The starting design was a nanobody directed at a DUF493 domain-containing protein from Bacteroidota. It sat with its long CDR3 loop against the target's helices and terminal segment, flanked by CDR1 and CDR2. All structures and binding outcomes described here were computed, and none was measured.

Target sequence: MNYQEDKDKFKELLNEEYSWPARYTFKFIVKSEYQSEVEGLFKDKVEIVIKPSSGDKYVSVSIFAQMQSADDILAIYDAATTIQGIISL

Starting nanobody: QVQLQESGGGLVQAGGSLRLSCAASGHTFSNYNIGWFRQAPGKEREFVGAISWIEGITSYADSVKDRFTISRDNAKNTVYLEMNNLKPEDTAVYYCAAVFAIFGNWLNPKGYAYWGQGTQVTVSS

Predicted structure:
Amino acid sequence: MNYQEDKDKFKELLNEEYSWPARYTFKFIVKSEYQSEVEGLFKDKVEIVIKPSSGDKYVSVSIFAQMQSADDILAIYDAATTIQGIISL
Amino acid sequence: QVQLQESGGGLVQAGGSLRLSCAASGHTFSNYNIGWFRQAPGKEREFVGAISWIEGITSYADSVKDRFTISRDNAKNTVYLEMNNLKPEDTAVYYCAAVFAIFGNWLNPKGYAYWGQGTQVTVSS
């Protein structure tokens, strides 16, 4: 399956669900050593909640952000794919 | 395109068990997160649980935690929802859903791109 095809489908879902600008919640699970890379995906001030996941090895990073478009959300997910072992919820 | 089909629903007495299956056709689940949702009559569709494509990491709604277990068998292109100690409030149509792994919002049904048709689970007292 083509990543771009699924990305286009997700863009359609985002545009059906939200009227922009809108608050969107990202939730990622990473090994603790990659927490700062997840936070670094966001250049502007955002609300972040960090919780332990699966003991001390993993963290759950919840980001609550005001997003201006579906494309801005997709850009975050594109950048997230470069973080080793990242799981998006 | 991923096409999903649930099976295994039915009528069961309170305290009983059922196992639901979600089988994919057309393509493999190997790059997809799978969620289970349910909808009781007159209610909004609600999150039950999900399993990640990688590592088999699971997450469950509090109302089903410790009673329901999700597992996947990638060789059979199938995800299972094992439901134990069923209660009348578990009565609902159960749906499986899939989304490409990085596009996550496990709790929100609108974050899933592909949906099954649903299977009815009825728990009698």

Residues are numbered sequentially along each chain, without an antibody numbering scheme. The binder's Tyr32, Phe100 and Tyr114 gathered around target Asp6, while its Phe103 lay among helical side chains nearby. Binder residues 102 and 104 to 106 formed hydrogen bonds with target Ser88 and Leu89, and Ile54 and Ile57 of CDR2 rested on target Ile87.

## Round 1: Ser52Pro and Tyr114Phe

The binder's Ser52 grazed target Ile87, and its Tyr114 hydrogen-bonded to target Asp6. Carrying Ser52Pro and Tyr114Phe, the binder formed a weaker predicted interaction than the running best, the starting design. No reliable binding geometry emerged. Phenylalanine lacks the hydroxyl needed for that bond, but proline may also have distorted CDR2.

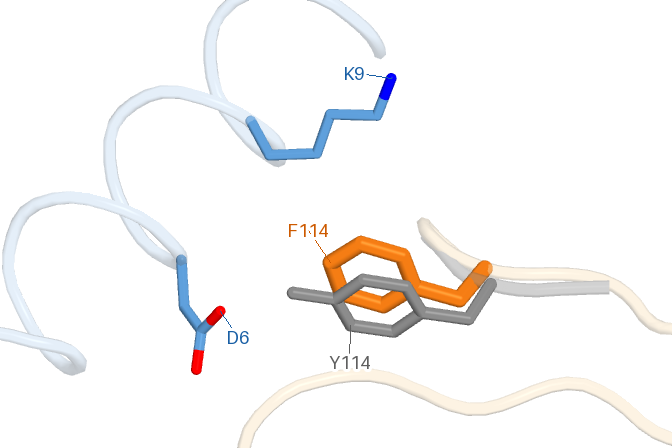
Tyr114Phe beside target Asp6 and Lys9, with the old side chain gray, the new one orange and target residues blue. The close-ups each come from a single predicted structure, whose polar contacts are dashed; some don't hold up in repeat predictions, and the text doesn't count them.

## Round 2: Gly104Thr

Gly104 in CDR3 made a backbone hydrogen bond to target Ser88. The computed outcome of Gly104Thr was a loss of binding, and the variant could not be placed with confidence. A branched side chain may have crowded the site or disfavored a backbone shape accessible to glycine.

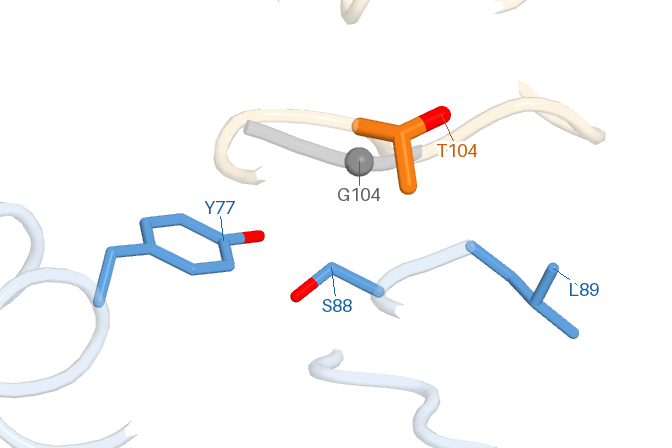
Gly104Thr with target Tyr77, Ser88 and Leu89.

## Round 3: Phe103Ile

The binder's Phe103 nestled among target Tyr3, Asp6, Lys7, Phe10, Leu74 and Tyr77. When Phe103Ile was introduced, the modelled complex was weaker, and its arrangement was uncertain. Isoleucine is hydrophobic too, so the site probably depended on the reach and flat face of a ring.

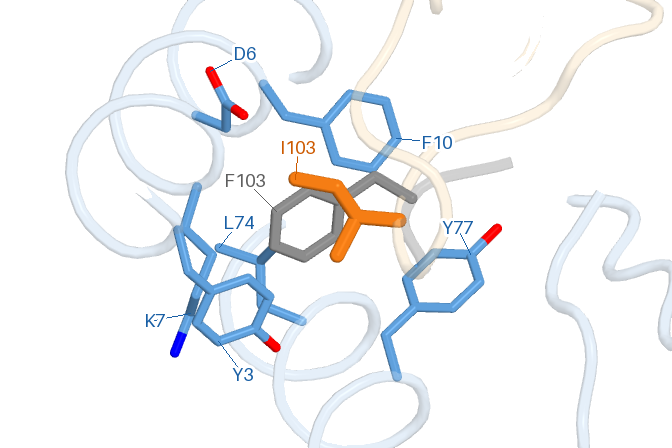
Phe103Ile among target residues including Phe10, Leu74 and Tyr77.

## Round 4: Asn105Tyr

Asn105 in CDR3 shared a backbone-to-backbone hydrogen bond with target Leu89. For Asn105Tyr, the predicted verdict was a loss, with no dependable structure to inspect. Such a bond needs no particular side chain, but the larger ring may have pushed the two backbones out of register.

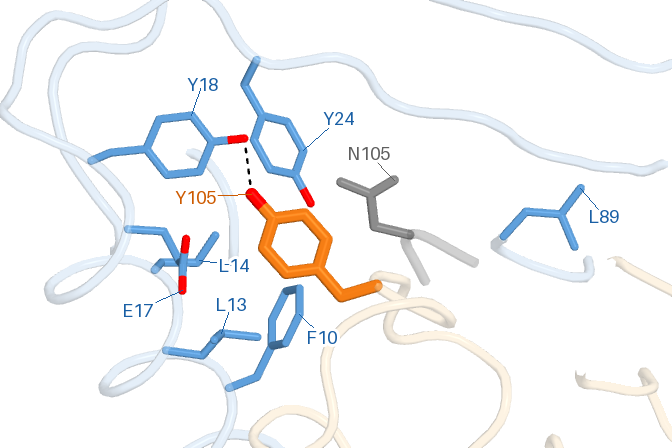
Asn105Tyr with target residues including Leu13, Leu14, Tyr24 and Leu89.

## Round 5: Tyr32Val and Tyr114Trp

Tyr32 in CDR1 and Tyr114 in CDR3 both hydrogen-bonded to target Asp6. With Tyr32Val and Tyr114Trp, the binder was expected to interact more weakly than the running best. Its position was unresolved. Removing both hydroxyls plausibly left the carboxylate short of partners, although the two effects could not be separated.

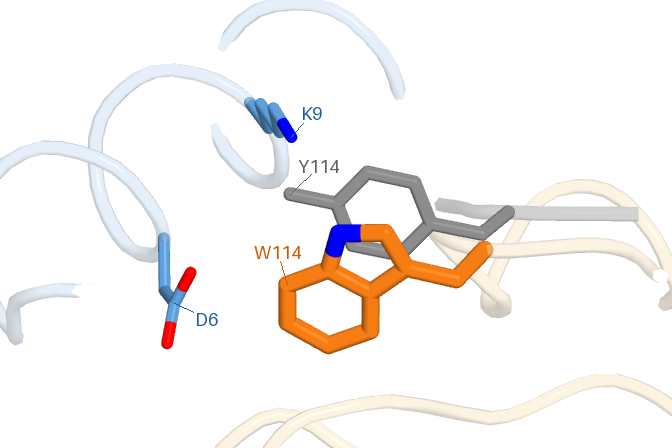
Tyr114Trp beside target Asp6 and Lys9.

## Round 6: Tyr32Val and Lys110Thr

The binder's Tyr32 lay against target Asp6, and its Lys110, in CDR3, against target Glu17. Tyr32Val with Lys110Thr brought a predicted loss of binding and no trustworthy model of the complex. The pair removed a hydrogen-bond donor and a positive charge near acidic residues, and either could have mattered.

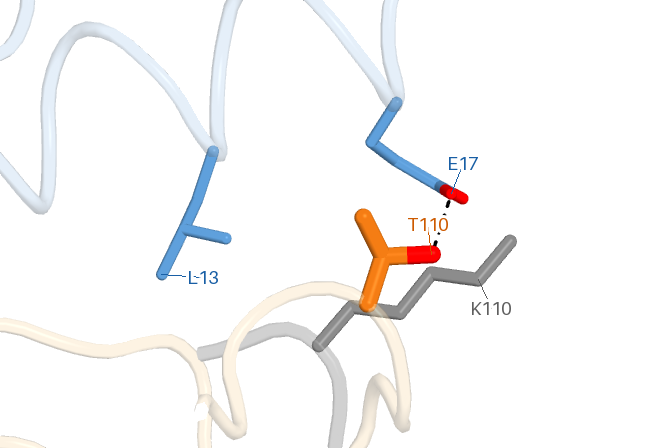
Lys110Thr with target Leu13 and Glu17.

## Round 7: Tyr32Trp and Phe100Tyr

Phe100 in CDR3 touched target Tyr3 and Asp6, sharing the latter with the binder's Tyr32. When Tyr32Trp and Phe100Tyr were introduced, the computed complex was weaker. The new contacts could not be established, but keeping both positions aromatic was apparently insufficient.

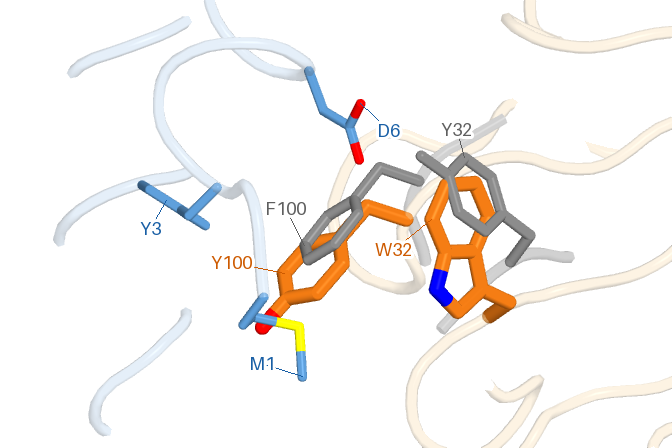
Phe100Tyr and Tyr32Trp with target Met1, Tyr3 and Asp6.

## Round 8: Phe103Met and Tyr114His

The binder's Phe103 occupied the site around target Phe10 and Tyr77, while its Tyr114 bonded to target Asp6. The computed verdict on Phe103Met with Tyr114His was a loss, and the binding mode remained unclear. Flexible methionine may have been a poor substitute for a ring, or histidine too short to reach the aspartate.

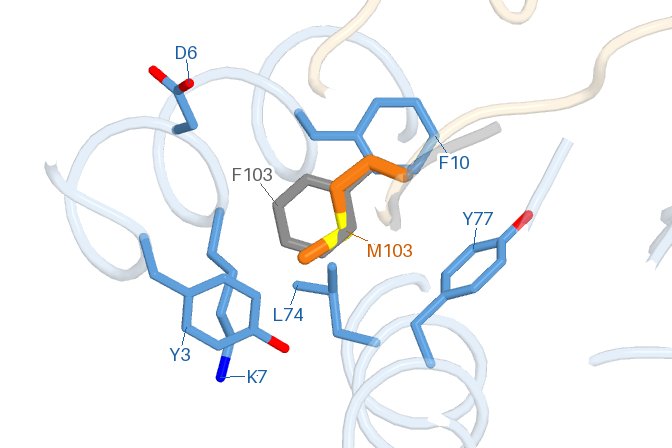
Phe103Met among target residues including Lys7, Phe10, Leu74 and Tyr77.

## Round 9: Val99Met

Val99 in CDR3 made only glancing contact with target Phe10. Carrying Val99Met, the binder had a weaker predicted interaction than the running best and found no well-defined seat. A light contact need not imply room to fill, and the longer side chain may have disturbed the loop.

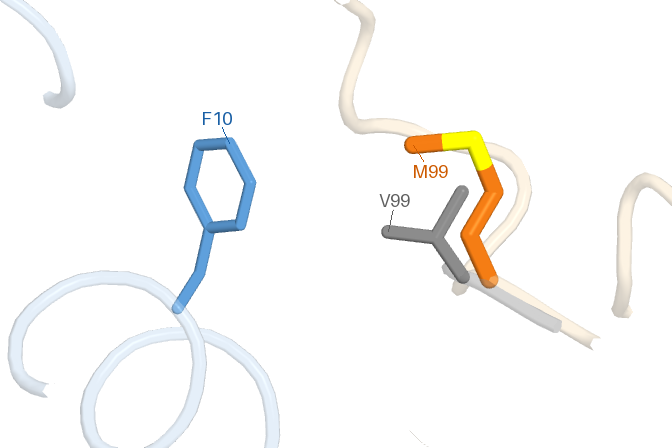
Val99Met beside target Phe10.

## Round 10: Tyr32Trp

Tyr32Trp was next tried alone, replacing the CDR1 residue that leaned on and bonded to target Asp6. The outcome was a loss of predicted binding, without a secure placement. Tryptophan can donate a hydrogen bond, but its bulkier ring probably presented the donor in an unsuitable position.

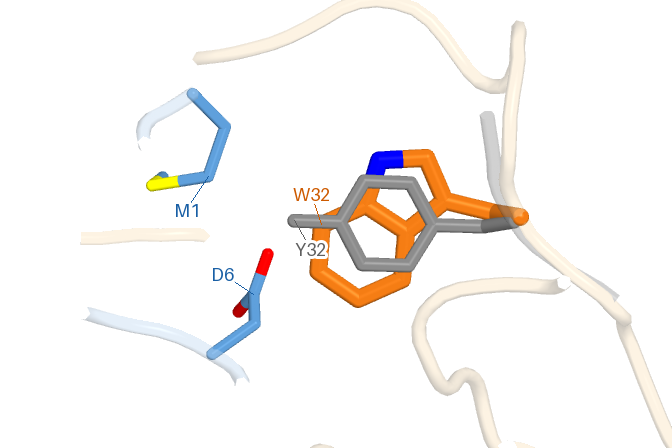
Tyr32Trp laid onto the earlier design's pose, with target Met1 and Asp6.

## Round 11: Gly104Arg

The binder's Gly104 met target Ser88 through its backbone. When Gly104Arg was introduced, the modelled complex was weaker and poorly defined. Arginine and threonine differ greatly, so their shared result suggested that this position favored having no side chain.

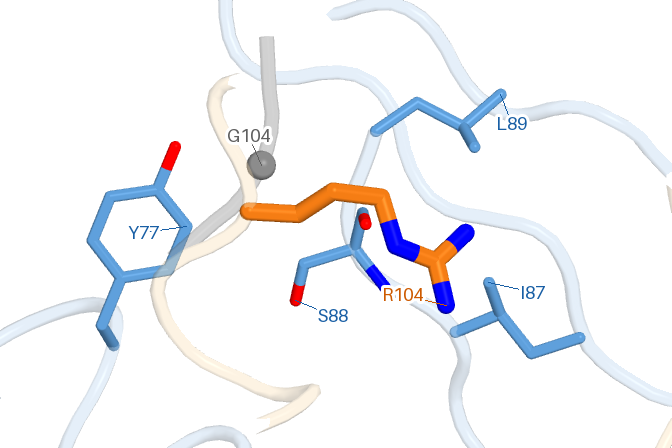
Gly104Arg with target Tyr77, Ile87, Ser88 and Leu89.

## Round 12: Tyr32Leu

Tyr32Leu exchanged the CDR1 ring at target Asp6 for an aliphatic group. The predicted verdict was a loss, with the contacts left undetermined. Leucine offers a carboxylate no hydrogen bond, which may explain the result. The starting design remained the running best.

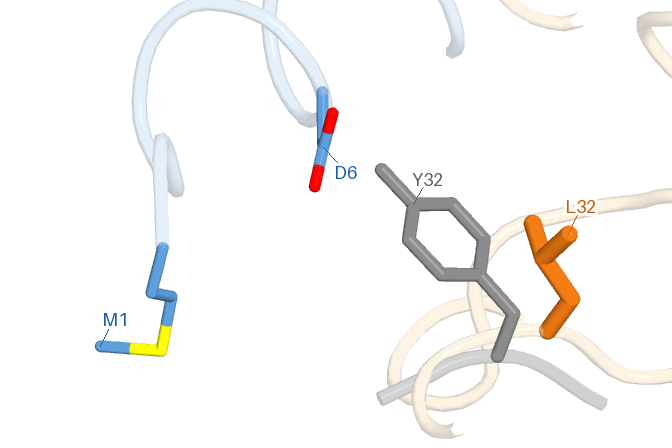
Tyr32Leu beside target Met1 and Asp6.

## Round 13: Pro109Leu

Pro109 in CDR3 had no persistent contact with the target. Carrying Pro109Leu, the binder formed a far stronger predicted interaction, and this variant became the running best.

Leu109 made no lasting contact either. Elsewhere, the binder's Val99 settled against target Phe10, and its Phe103 lost touch with target Tyr3. These shifts did not readily explain so large a gain. Proline restricts the backbone, so its replacement may have let CDR3 adopt a better-fitting shape, or leucine may have supported the loop from within.

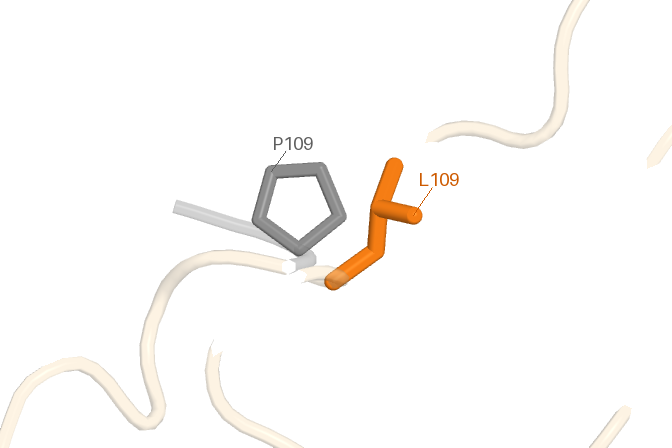
Pro109Leu, with no target residue near enough to be drawn.

## Round 14: Tyr114His

In the design carrying Leu109, the binder's Tyr114 hydrogen-bonded to target Asp6 and lay along target Lys9. The computed outcome of Tyr114His alone was a large loss of binding, and no convincing arrangement was found. As with phenylalanine and tryptophan, histidine probably could not put a donor where the tyrosine hydroxyl had been.

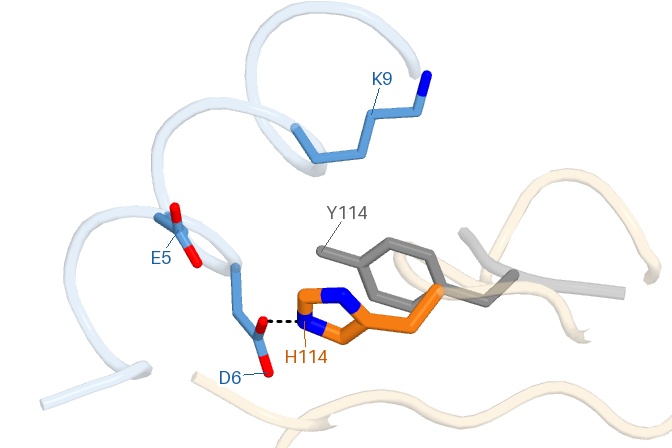
Tyr114His with target Glu5, Asp6 and Lys9.

## Round 15: Leu107Gly

Leu107 in CDR3 did not consistently touch the target. When Leu107Gly was introduced, the predicted complex was far weaker and its geometry doubtful. Direct contacts offered no explanation. Glycine may have removed internal packing and made the loop too flexible to hold its binding shape.

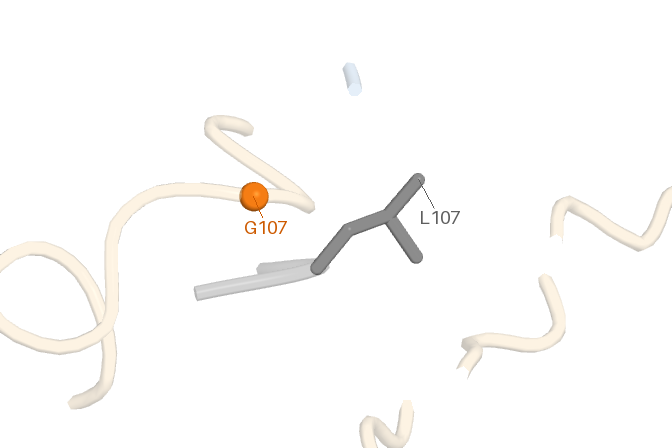
Leu107Gly, with no target residue within drawing distance.

## Round 16: Gly104Arg

In the running best, the backbone of the binder's Gly104 now hydrogen-bonded to target Tyr77. Gly104Arg was tried in this setting, and the computed verdict was a large loss. The variant could not be reliably positioned, suggesting that the loop still had little room for a side chain here.

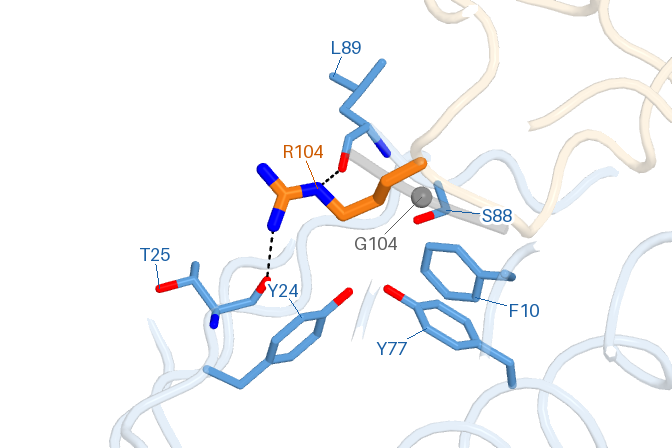
Gly104Arg with target residues including Phe10, Tyr24, Tyr77 and Ser88.

## Round 17: Phe103Tyr

The binder's Phe103 contacted target Asp6, Lys7, Phe10, Leu74 and Tyr77. With Phe103Tyr, the binder was predicted to interact more strongly than the running best, and the replacement was carried forward alongside Pro109Leu.

Tyr103 kept these contacts except the one with Asp6. Unlike isoleucine and methionine, it preserved the ring that seemed to suit this site. No new hydrogen bond appeared, however, so the benefit of the hydroxyl remained unexplained.

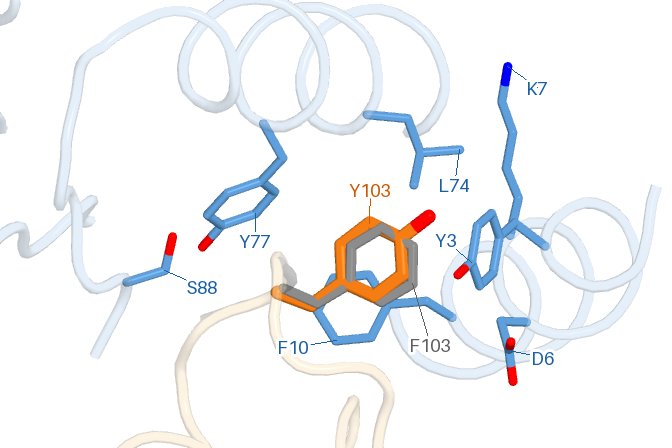
Phe103Tyr among target residues including Lys7, Phe10, Leu74 and Tyr77.

## Round 18: Phe100Ile

The binder's Phe100 rested against target Tyr3 and Asp6. The outcome of Phe100Ile was a large loss of predicted binding, and the replacement was dropped.

Ile100 touched the same residues, while the binder's Ala113 and Tyr114 gained packing against target Lys9 and Asp6, respectively. The contacts therefore did not account for the loss. A short, branched side chain may have covered the target's tyrosine less well while offering its aspartate nothing in return.

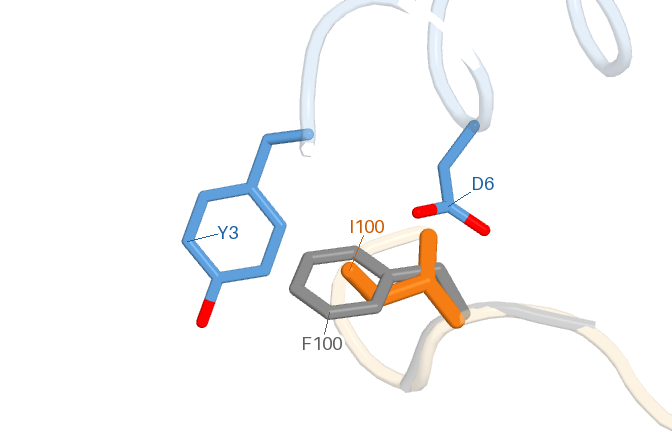
Phe100Ile beside target Tyr3 and Asp6.

## Round 19: Tyr32His and Phe100Arg

The binder's Tyr32 touched and hydrogen-bonded to target Asp6, and its Phe100 lay against target Tyr3 and Asp6. When Tyr32His and Phe100Arg were introduced, the modelled complex was tighter, and the variant became the running best.

His32 preserved both interactions with Asp6 and also touched target Met1. Arg100 retained the packing of phenylalanine and added a salt bridge to Asp6. Elsewhere, the binder's Val2 and Tyr114 reached target Met1, its Glu55 met target Ile87, and its Gln1 left target Glu5. Arginine's flat, charged end plausibly suited a ring and a carboxylate side by side, but neither replacement was tried alone, so the gain belonged to the pair.

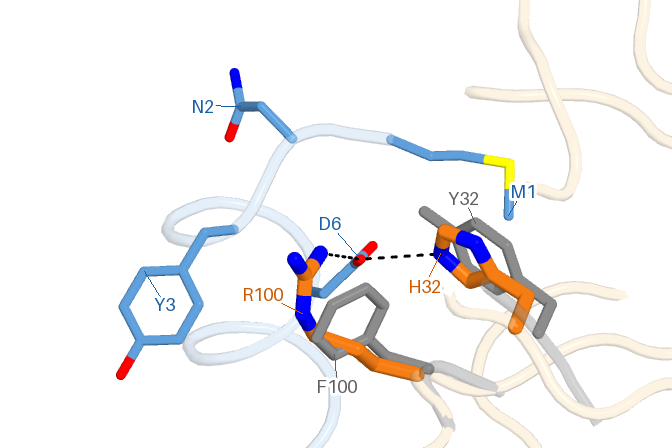
Phe100Arg and Tyr32His with target Met1, Asn2, Tyr3 and Asp6.

## The resulting design

The best design overall carried Tyr32His, Phe100Arg, Phe103Tyr and Pro109Leu. Its predicted binding was far better than that of the starting design, and its interface was modelled with confidence.

Final nanobody: QVQLQESGGGLVQAGGSLRLSCAASGHTFSNHNIGWFRQAPGKEREFVGAISWIEGITSYADSVKDRFTISRDNAKNTVYLEMNNLKPEDTAVYYCAAVRAIYGNWLNLKGYAYWGQGTQVTVSS

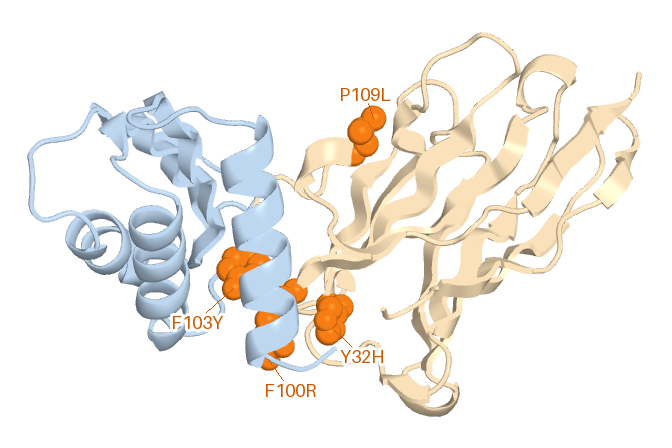
The whole final complex, with the target pale blue, the binder pale orange and the side chains that differ from the start as orange spheres.

The predictions favored a binder that surrounded target Asp6 with well-placed polar groups: tyrosine at 114, and histidine at 32 paired with arginine at 100. They also favored an aromatic ring at binder position 103, preferably tyrosine, against target Lys7, Phe10, Leu74 and Tyr77. Next to it, the binder's Gly104 and Asn105 were best left in place for their backbone bonds to target Tyr77 and Leu89. Leucines at binder positions 107 and 109 were strongly preferred despite lacking steady contacts, probably because they shaped CDR3.

The changes to avoid, on the same computed evidence, were a side chain at binder position 104, added bulk at 99 or 105, isoleucine at 100 or 103, leucine or tryptophan at 32, histidine at 114 and glycine at 107.